Shaping a minibinder to a PqqD family protein

A tyrosine on one strand of the target, a PqqD family protein from Pseudomonadota, was the most distinctive residue of the binding site. Its side chain offered both an aromatic ring for packing and a hydroxyl for hydrogen bonding. All structures and binding effects described here were inferred from computer models and were not measured.

Target sequence: MDTQPRSSLDFSVIVVPSPEVLAQELDGEAVLLNLDSECYFGLDDVGTRVWQHLLEHRRLERVCEEMRKEYEVDESSLRADILRLVEELIEAGIVTIEADSANDAGDS

Starting binder, 84 residues: SYKNLSLEEFEEIMKKIVSEAVDKVKKNNLSMRETYEYLKKNADKYILEYFKDLEEMIIVLVFLTMDEYNKRYGGGFKFLPYQQ

Here is the predicted structure of the unmutated complex.
Amino acid sequence: MDTQPRSSLDFSVIVVPSPEVLAQELDGEAVLLNLDSECYFGLDDVGTRVWQHLLEHRRLERVCEEMRKEYEVDESSLRADILRLVEELIEAGIVTIEADSANDAGDS
Amino acid sequence: SYKNLSLEEFEEIMKKIVSEAVDKVKKNNLSMRETYEYLKKNADKYILEYFKDLEEMIIVLVFLTMDEYNKRYGGGFKFLPYQQ
């Protein structure tokens, strides 16, 4: 019996911004601050688009779908990059993960 | 709309605000939250015309203050750059 990976972030998750996070865009690049963890992010233009879709759609699968409408990019590479960014945002306390949301009215 | 400050004047004022904030953070060992509150209370609002609103101004000033602090003192606040 081999051990399994203990957890993985996948595209079925719902991402929720933490209430302590401040965010603004400067010249098309997002600035994110977590005043409690004392972490801050500067996102490039592509990362900023991912962030904007996270705020609007919250479901990673939908975020990926929207990004693919705007960019000609290999889907598996895009999905890997989205997961990497979201993992960093979780580590910095900028977002949290929920399995389901009864009030997720913006996704269909 | 037109602006009362030239871009050069705006940049000089921004630089001064950030430098003074970094000095305050170092002298008083301010947290990021305390830096945010300090800037919200004390930042010179002459430059507000270059921003959408006060909140945008303060968030940008905090970001620049943390970044300049790290540059001067070799760390203290965690920067997480993301580029694809």

In the starting model, the binder's second and fourth helices covered the target's L22, V31, L33, L35 and that tyrosine, Y40. A binder strand paired with the target's backbone between E38 and D44. Each round altered the parent sequence, the best design so far, and was compared with it. Substitutions always refer to the binder, and the residues they contacted belong to the target.

Round 1 substituted D to N at position 67, in the fourth helix, and P to Y at position 81, in the strand. The aspartate had only grazed Y40, and the proline G42 and E88. The pair was expected to enhance affinity and was kept. N67 packed and hydrogen-bonded with Y40, Y81 lay against G42 and bonded to E29, and the binder's L80 gained a backbone bond to G42. A neutral amide may suit the tyrosine, and removing proline may ease strand pairing, but the effects were not separated.

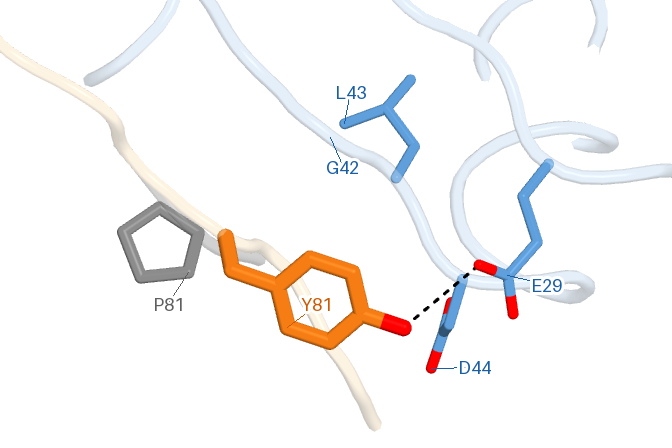
P to Y at position 81 near target E29, G42, L43 and D44, with the old side chain gray, the new one orange and the target blue. Each close-up shows one of several predicted models, with close polar atoms joined by dashes; the text follows the consensus of the predictions, so the two can differ.

Round 2 changed Y to F at position 36, which rested on L22 and L35 from the second helix, and L to D at position 80, which touched F41 and made backbone bonds to Y40 and G42. Predicted binding was about the same, so the parent stayed. Both replacements kept those contacts, suggesting that the hydroxyl at 36 and the hydrophobic side chain at 80 were dispensable.

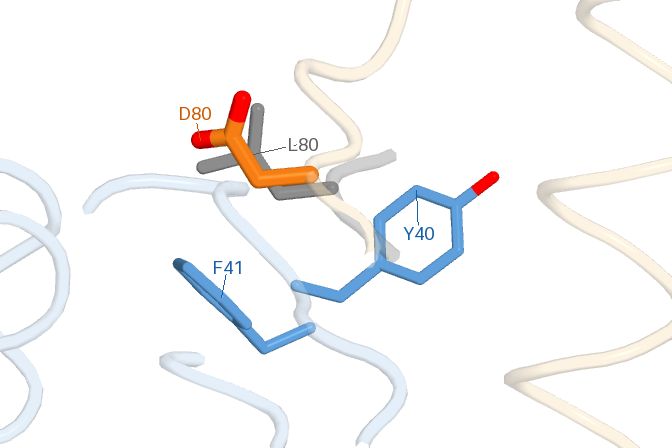
L to D at position 80, beside target Y40 and F41.

Round 3 made one substitution, S to N at position 31, a loop residue that brushed E38. The variant scored level with the parent and was set aside. Asparagine was just as peripheral as serine had been.

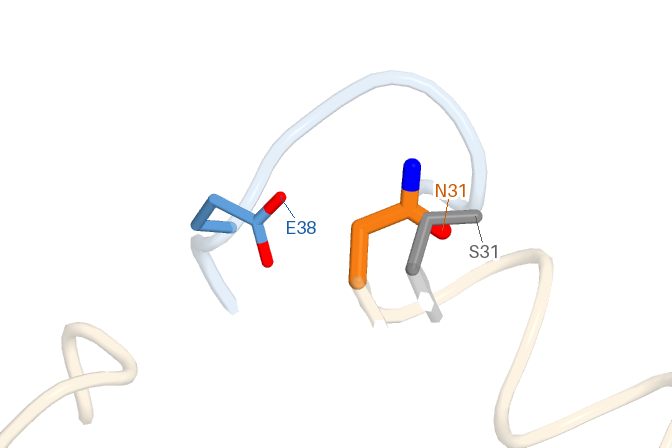
S to N at position 31, near target E38.

Round 4 combined R to K at position 33 with N to I at position 67. The arginine, in the second helix, had touched L35 and formed a salt bridge with D36, while the asparagine bonded to Y40. This was a much poorer predicted binder. Lysine bridged to E20 instead, isoleucine packed on Y40 without hydrogen bonding, and the binder's F79 lost contact with F41 and G42. Losing the amide was a plausible cause, though the lysine may have contributed.

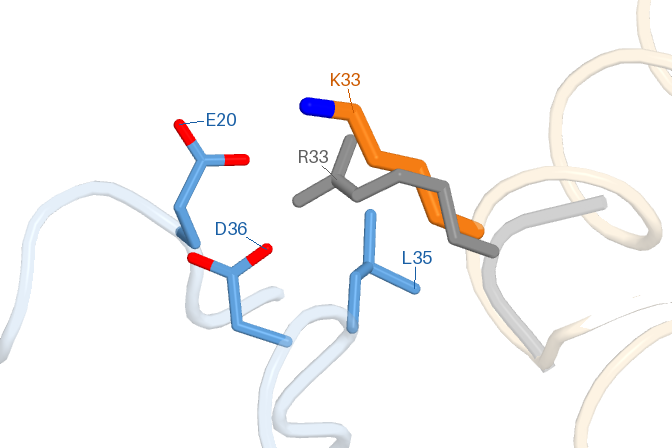
R to K at position 33, with target E20, L35 and D36.

Round 5 replaced N to V at position 67 and N to F at position 70, both fourth-helix residues hydrogen-bonded to Y40. The variant scored far below the parent, and the model could not place it reliably. Neither new side chain could form a conventional hydrogen bond, which may have left the tyrosine's hydroxyl short of partners.

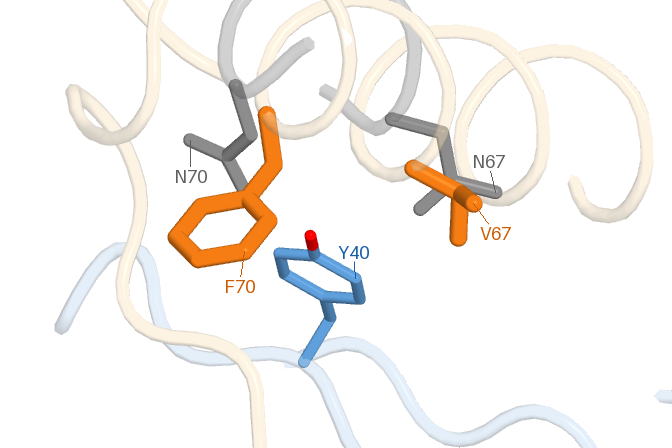
N to V at position 67 and N to F at position 70, with target Y40.

Round 6 tested I to L at position 59, where the fourth helix met L22, Q24 and L33, and F to N at position 79, where the strand met Y40, F41 and G42. Predicted binding was weaker. Leucine no longer reached L33, asparagine kept only Y40, and the binder's L80 lost its backbone bond to G42. Thinner packing at either position could have been responsible.

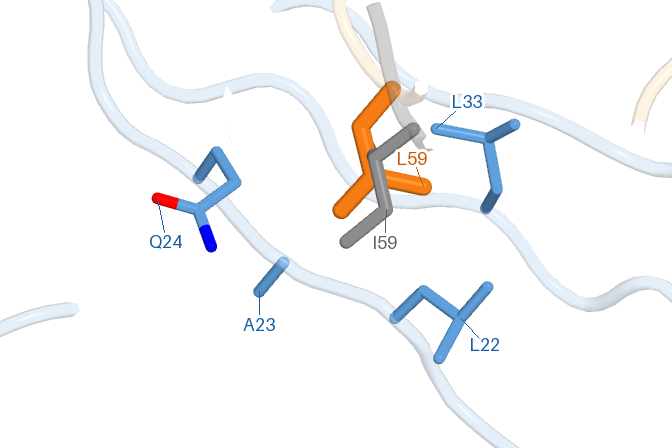
I to L at position 59, among target L22, A23, Q24 and L33.

Round 7 introduced Y to Q at position 81, which had contacted E29 and G42, and Q to N at position 84, the terminal residue, which touched the target's D81 and bonded through its backbone to D44. Expected affinity hardly moved, and the parent was retained. The new glutamine only skimmed G42, while the asparagine kept the D44 bond and leaned on V46. The tyrosine's bond to E29 thus appeared inessential.

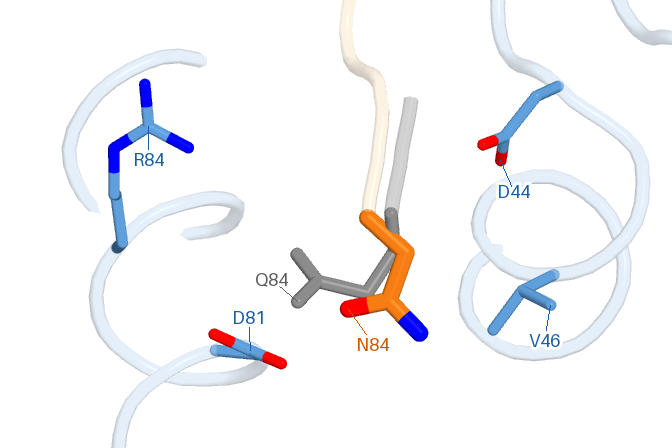
Q to N at position 84, with target D44, V46, D81 and R84.

Round 8 changed K to Y at position 78, which touched C39 and paired with the backbone of E38 and Y40, and Y to W at position 81, the partner of E29 and G42. The variant was a comparable predicted binder and was not adopted. Position 78 kept its contacts, as might be expected of bonds made by the main chain. Tryptophan spread over E29, G42 and L43 to no evident advantage.

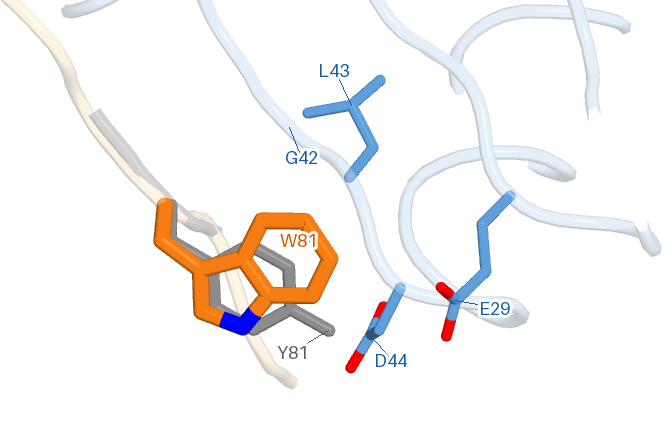
Y to W at position 81, against target E29, G42, L43 and D44.

Round 9 paired M to H at position 32 with F to L at position 79. The methionine, in the second helix, had nestled against L35, E38 and Y40, and the phenylalanine against Y40, F41 and G42. The substitutions were expected to reduce affinity greatly. Histidine kept methionine's contacts and added bonds to the backbone of N34 and S37, while leucine lost G42 and the binder's N67 stopped packing on Y40. The contacts did not explain so large a drop, although a rigid polar ring may fit less well than flexible methionine.

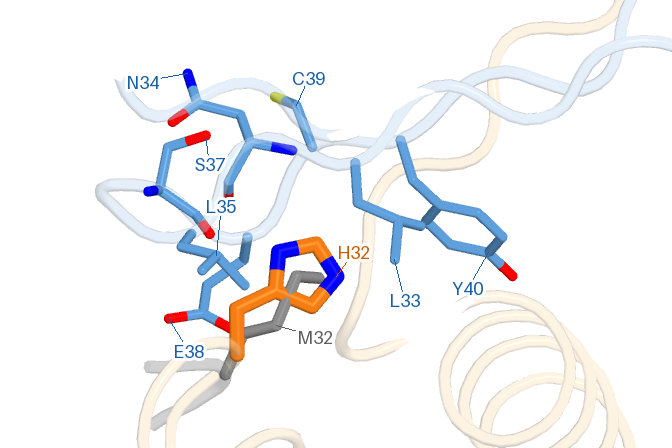
M to H at position 32, beside target residues L33 through Y40.

Round 10 substituted E to S at position 56, a fourth-helix residue lying on Q24, and F to K at position 79, next to Y40, F41 and G42. The variant scored about even with the parent, which stayed. Serine hydrogen-bonded to Q24, lysine touched only Y40, and the strand lost backbone bonds to G42. Either the serine offset these losses or phenylalanine mattered less than rounds 6 and 9 might suggest.

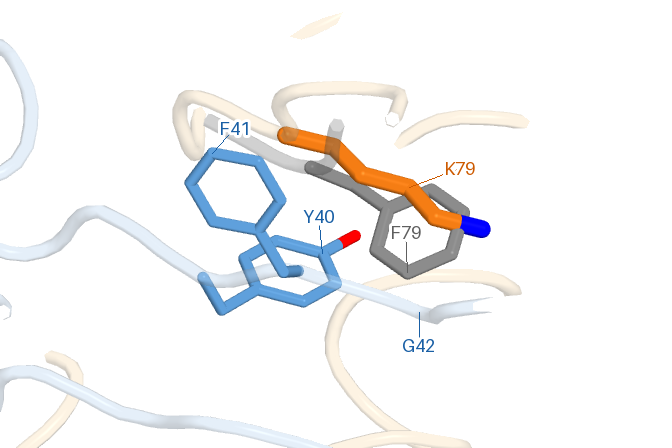
F to K at position 79, with target Y40, F41 and G42.

Round 11 changed F to W at position 63, which packed from the fourth helix on V31 and Y40, and Y to A at position 82, a strand residue that lay on L43, G47 and L85 and bonded to the backbone of the target's D81. Predicted binding was essentially unchanged, and neither was kept. Tryptophan additionally reached L26, while alanine retained only the backbone pairing with G42 and D44. A gain at one site may have masked a loss at the other.

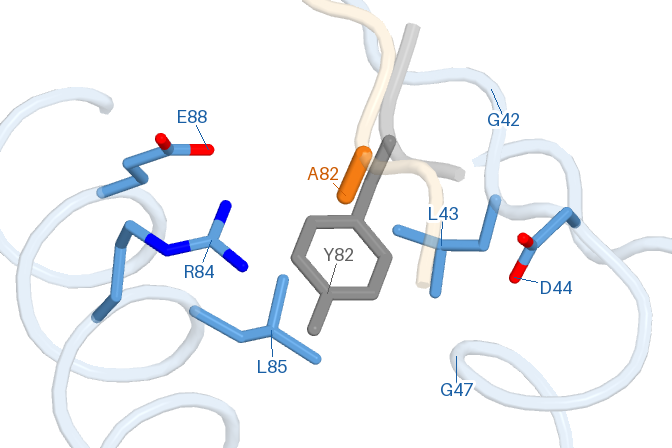
Y to A at position 82, with target G42, L43, D44, G47, R84, L85 and E88.

Round 12 tried M to R at position 32, packed on L35, E38 and Y40, and E to Y at position 55, a fourth-helix residue that grazed L22. The result was a far poorer predicted binder with no dependable placement. As in round 9, a polar replacement for methionine accompanied a large loss, hinting at a hydrophobic preference, though neither round isolated it.

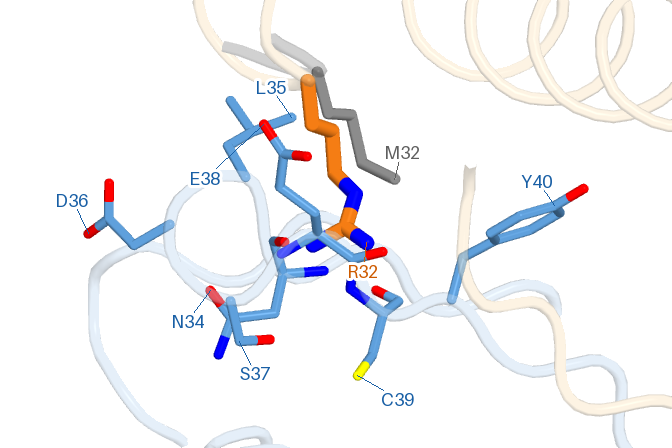
M to R at position 32 near target N34 through Y40, with the variant laid onto the earlier design's pose.

Round 13 combined E to L at position 56, beside Q24, with Y to A at position 81, beside E29 and G42. Predicted binding was much weaker, and the arrangement of the complex was uncertain. Leucine may have been ill suited to the polar Q24, or alanine too small for a position that had accepted glutamine and tryptophan.

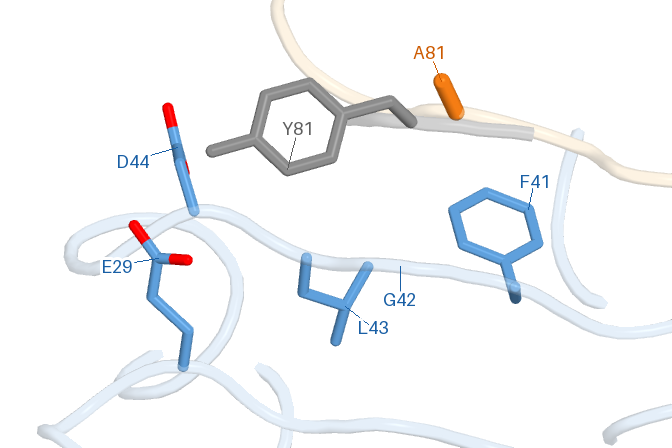
Y to A at position 81, with target E29, F41, G42, L43 and D44.

Round 14 substituted E to Q at position 56, again on Q24, and Q to N at position 83, a tail residue touching D44. The variant scored above the parent and replaced it. Q56 kept its packing and added a hydrogen bond to the backbone of E25, while N83 stayed against D44. An amide can donate a hydrogen bond where a carboxylate cannot, making Q56 a plausible but unproven source of the gain.

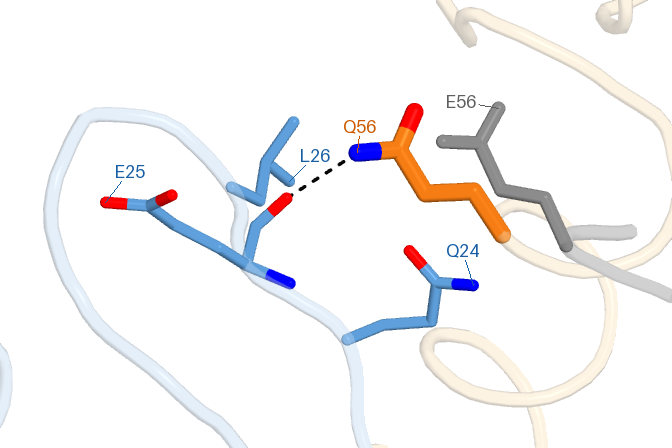
E to Q at position 56, along target Q24, E25 and L26.

Round 15 changed F to W at position 51, a loop residue on the fringe of L26, and N to K at position 83, against D44. The pair was expected to reduce affinity sharply. Tryptophan found no stable contact, lysine scarcely met D44 despite its opposite charge, and the binder's Q56 lost its bond to E25. The bulkier ring might have displaced the neighboring helix, but the cause remained unclear.

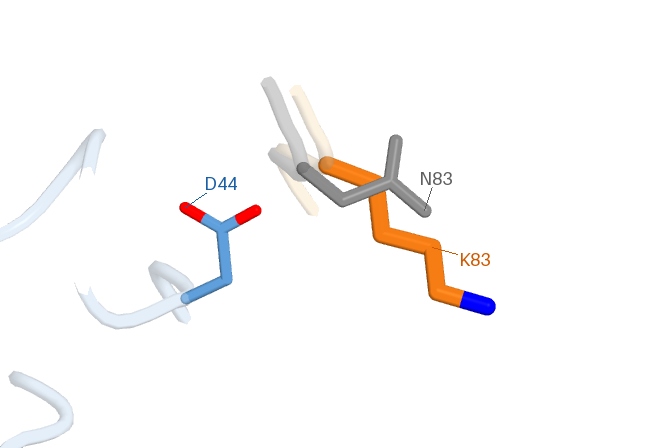
N to K at position 83, near target D44.

Round 16 made the substitutions F to S at position 63, which covered V31, Y40 and G42, and F to V at position 77, a loop residue on E38 and Y40. The variant scored far below the parent. Serine hardly reached the target, valine kept only Y40, and the binder's N67 lost its packing and side-chain bond to Y40. Removing both rings probably dismantled the tyrosine's enclosure, consistent with the earlier tolerance of tryptophan at 63.

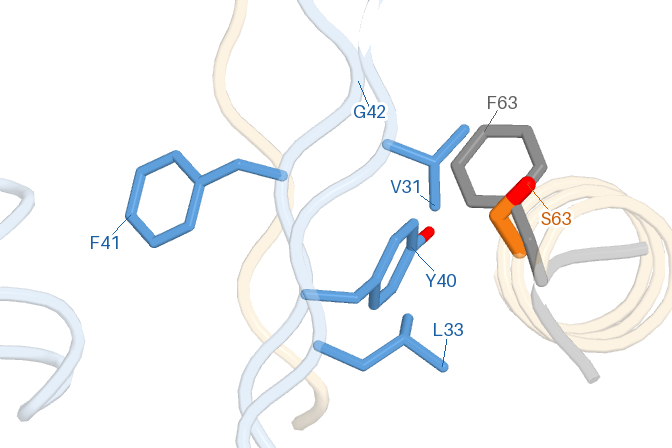
F to S at position 63, facing target V31, L33, Y40, F41 and G42.

Round 17 changed only L to T at position 80, which touched F41 and paired with the backbone of Y40 and G42. This was a better predicted binder and became the parent sequence. Threonine kept the same contacts, and the binder's Y81 gained one with D44. Threonine's branched side chain favors strand geometry and may have steadied the pairing, an advantage that aspartate in round 2 lacked.

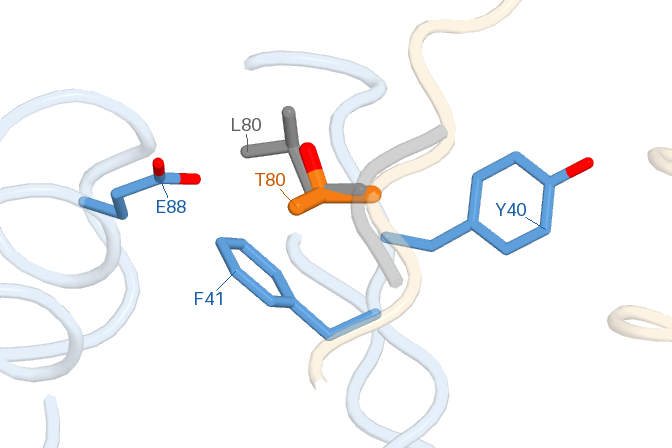
L to T at position 80, with target Y40, F41 and E88.

Round 18 tested N to F at position 67, where the asparagine packed and hydrogen-bonded with Y40. Predicted binding was weaker. Phenylalanine retained only the bond made through its backbone. This lone substitution supported what rounds 4 and 5 had suggested, that a side-chain hydrogen bond to Y40 served better here than hydrophobic bulk.

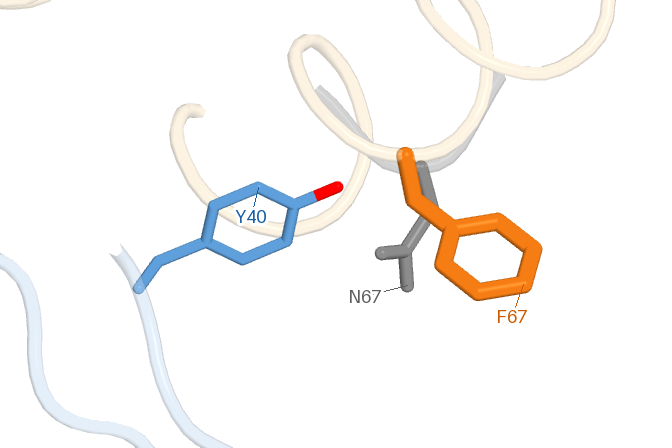
N to F at position 67, beside target Y40.

Round 19 combined M to Q at position 66, which lay on Y40 from the fourth helix, with Y to I at position 81, which lay on G42 and D44. The variant scored far below the parent and yielded no trustworthy binding geometry. Glutamine may have weakened the hydrophobic cover of Y40, or isoleucine may have fitted poorly over G42.

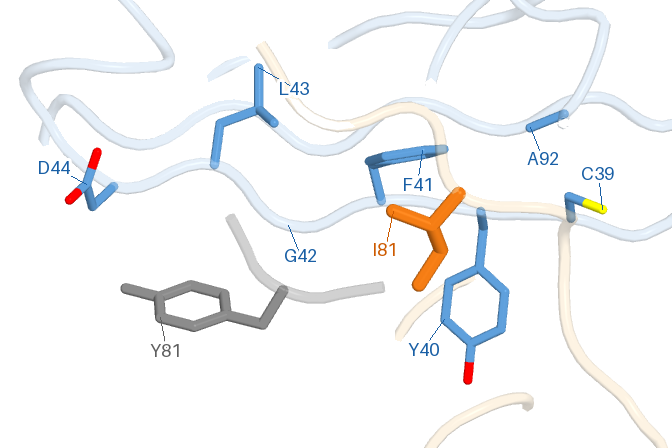
Y to I at position 81 along target C39 through D44 and A92, with the variant laid onto the earlier design's pose.

The best design was therefore that of round 17, carrying Q56, N67, T80, Y81 and N83. It was a far better predicted binder than the starting design, and its interface was modelled with confidence.

Final sequence: SYKNLSLEEFEEIMKKIVSEAVDKVKKNNLSMRETYEYLKKNADKYILEYFKDLEQMIIVLVFLTMNEYNKRYGGGFKFTYYNQ

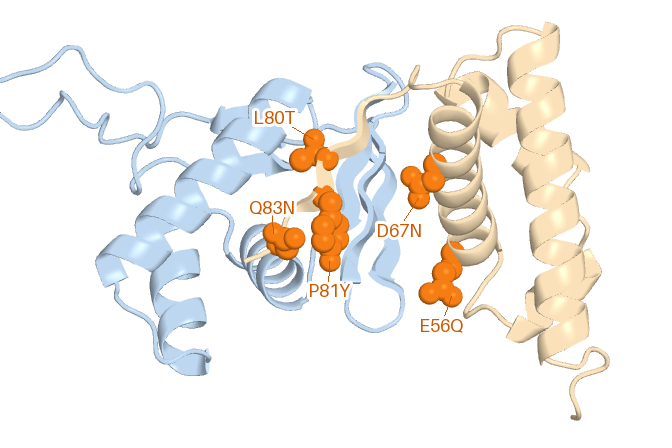
The final complex, with the target pale blue, the binder pale orange and side chains that differ from the start as orange spheres.

Overall, the predictions favored enclosing the target's Y40 with both hydrophobic and hydrogen-bonding groups. The binder supplied methionines at 32 and 66, aromatic rings at 63 and 77, and asparagines at 67 and 70, with only N67 tested on its own. The binder's Y36, I59 and V62 covered the neighboring leucine patch, and its R33 paired with the target's D36.

The predictions also favored a binder strand from 78 to 82 paired with the target's backbone, with threonine at 80 and tyrosine, tryptophan or glutamine at 81. Neutral amides at binder positions 56 and 83 suited the polar edges near the target's Q24 and D44. They disfavored hydrophobic replacements at 67 and, less certainly because the substitutions came in pairs, polar residues at 32 or 66, small residues at 63 and 77, leucine at 56, and alanine or isoleucine at 81.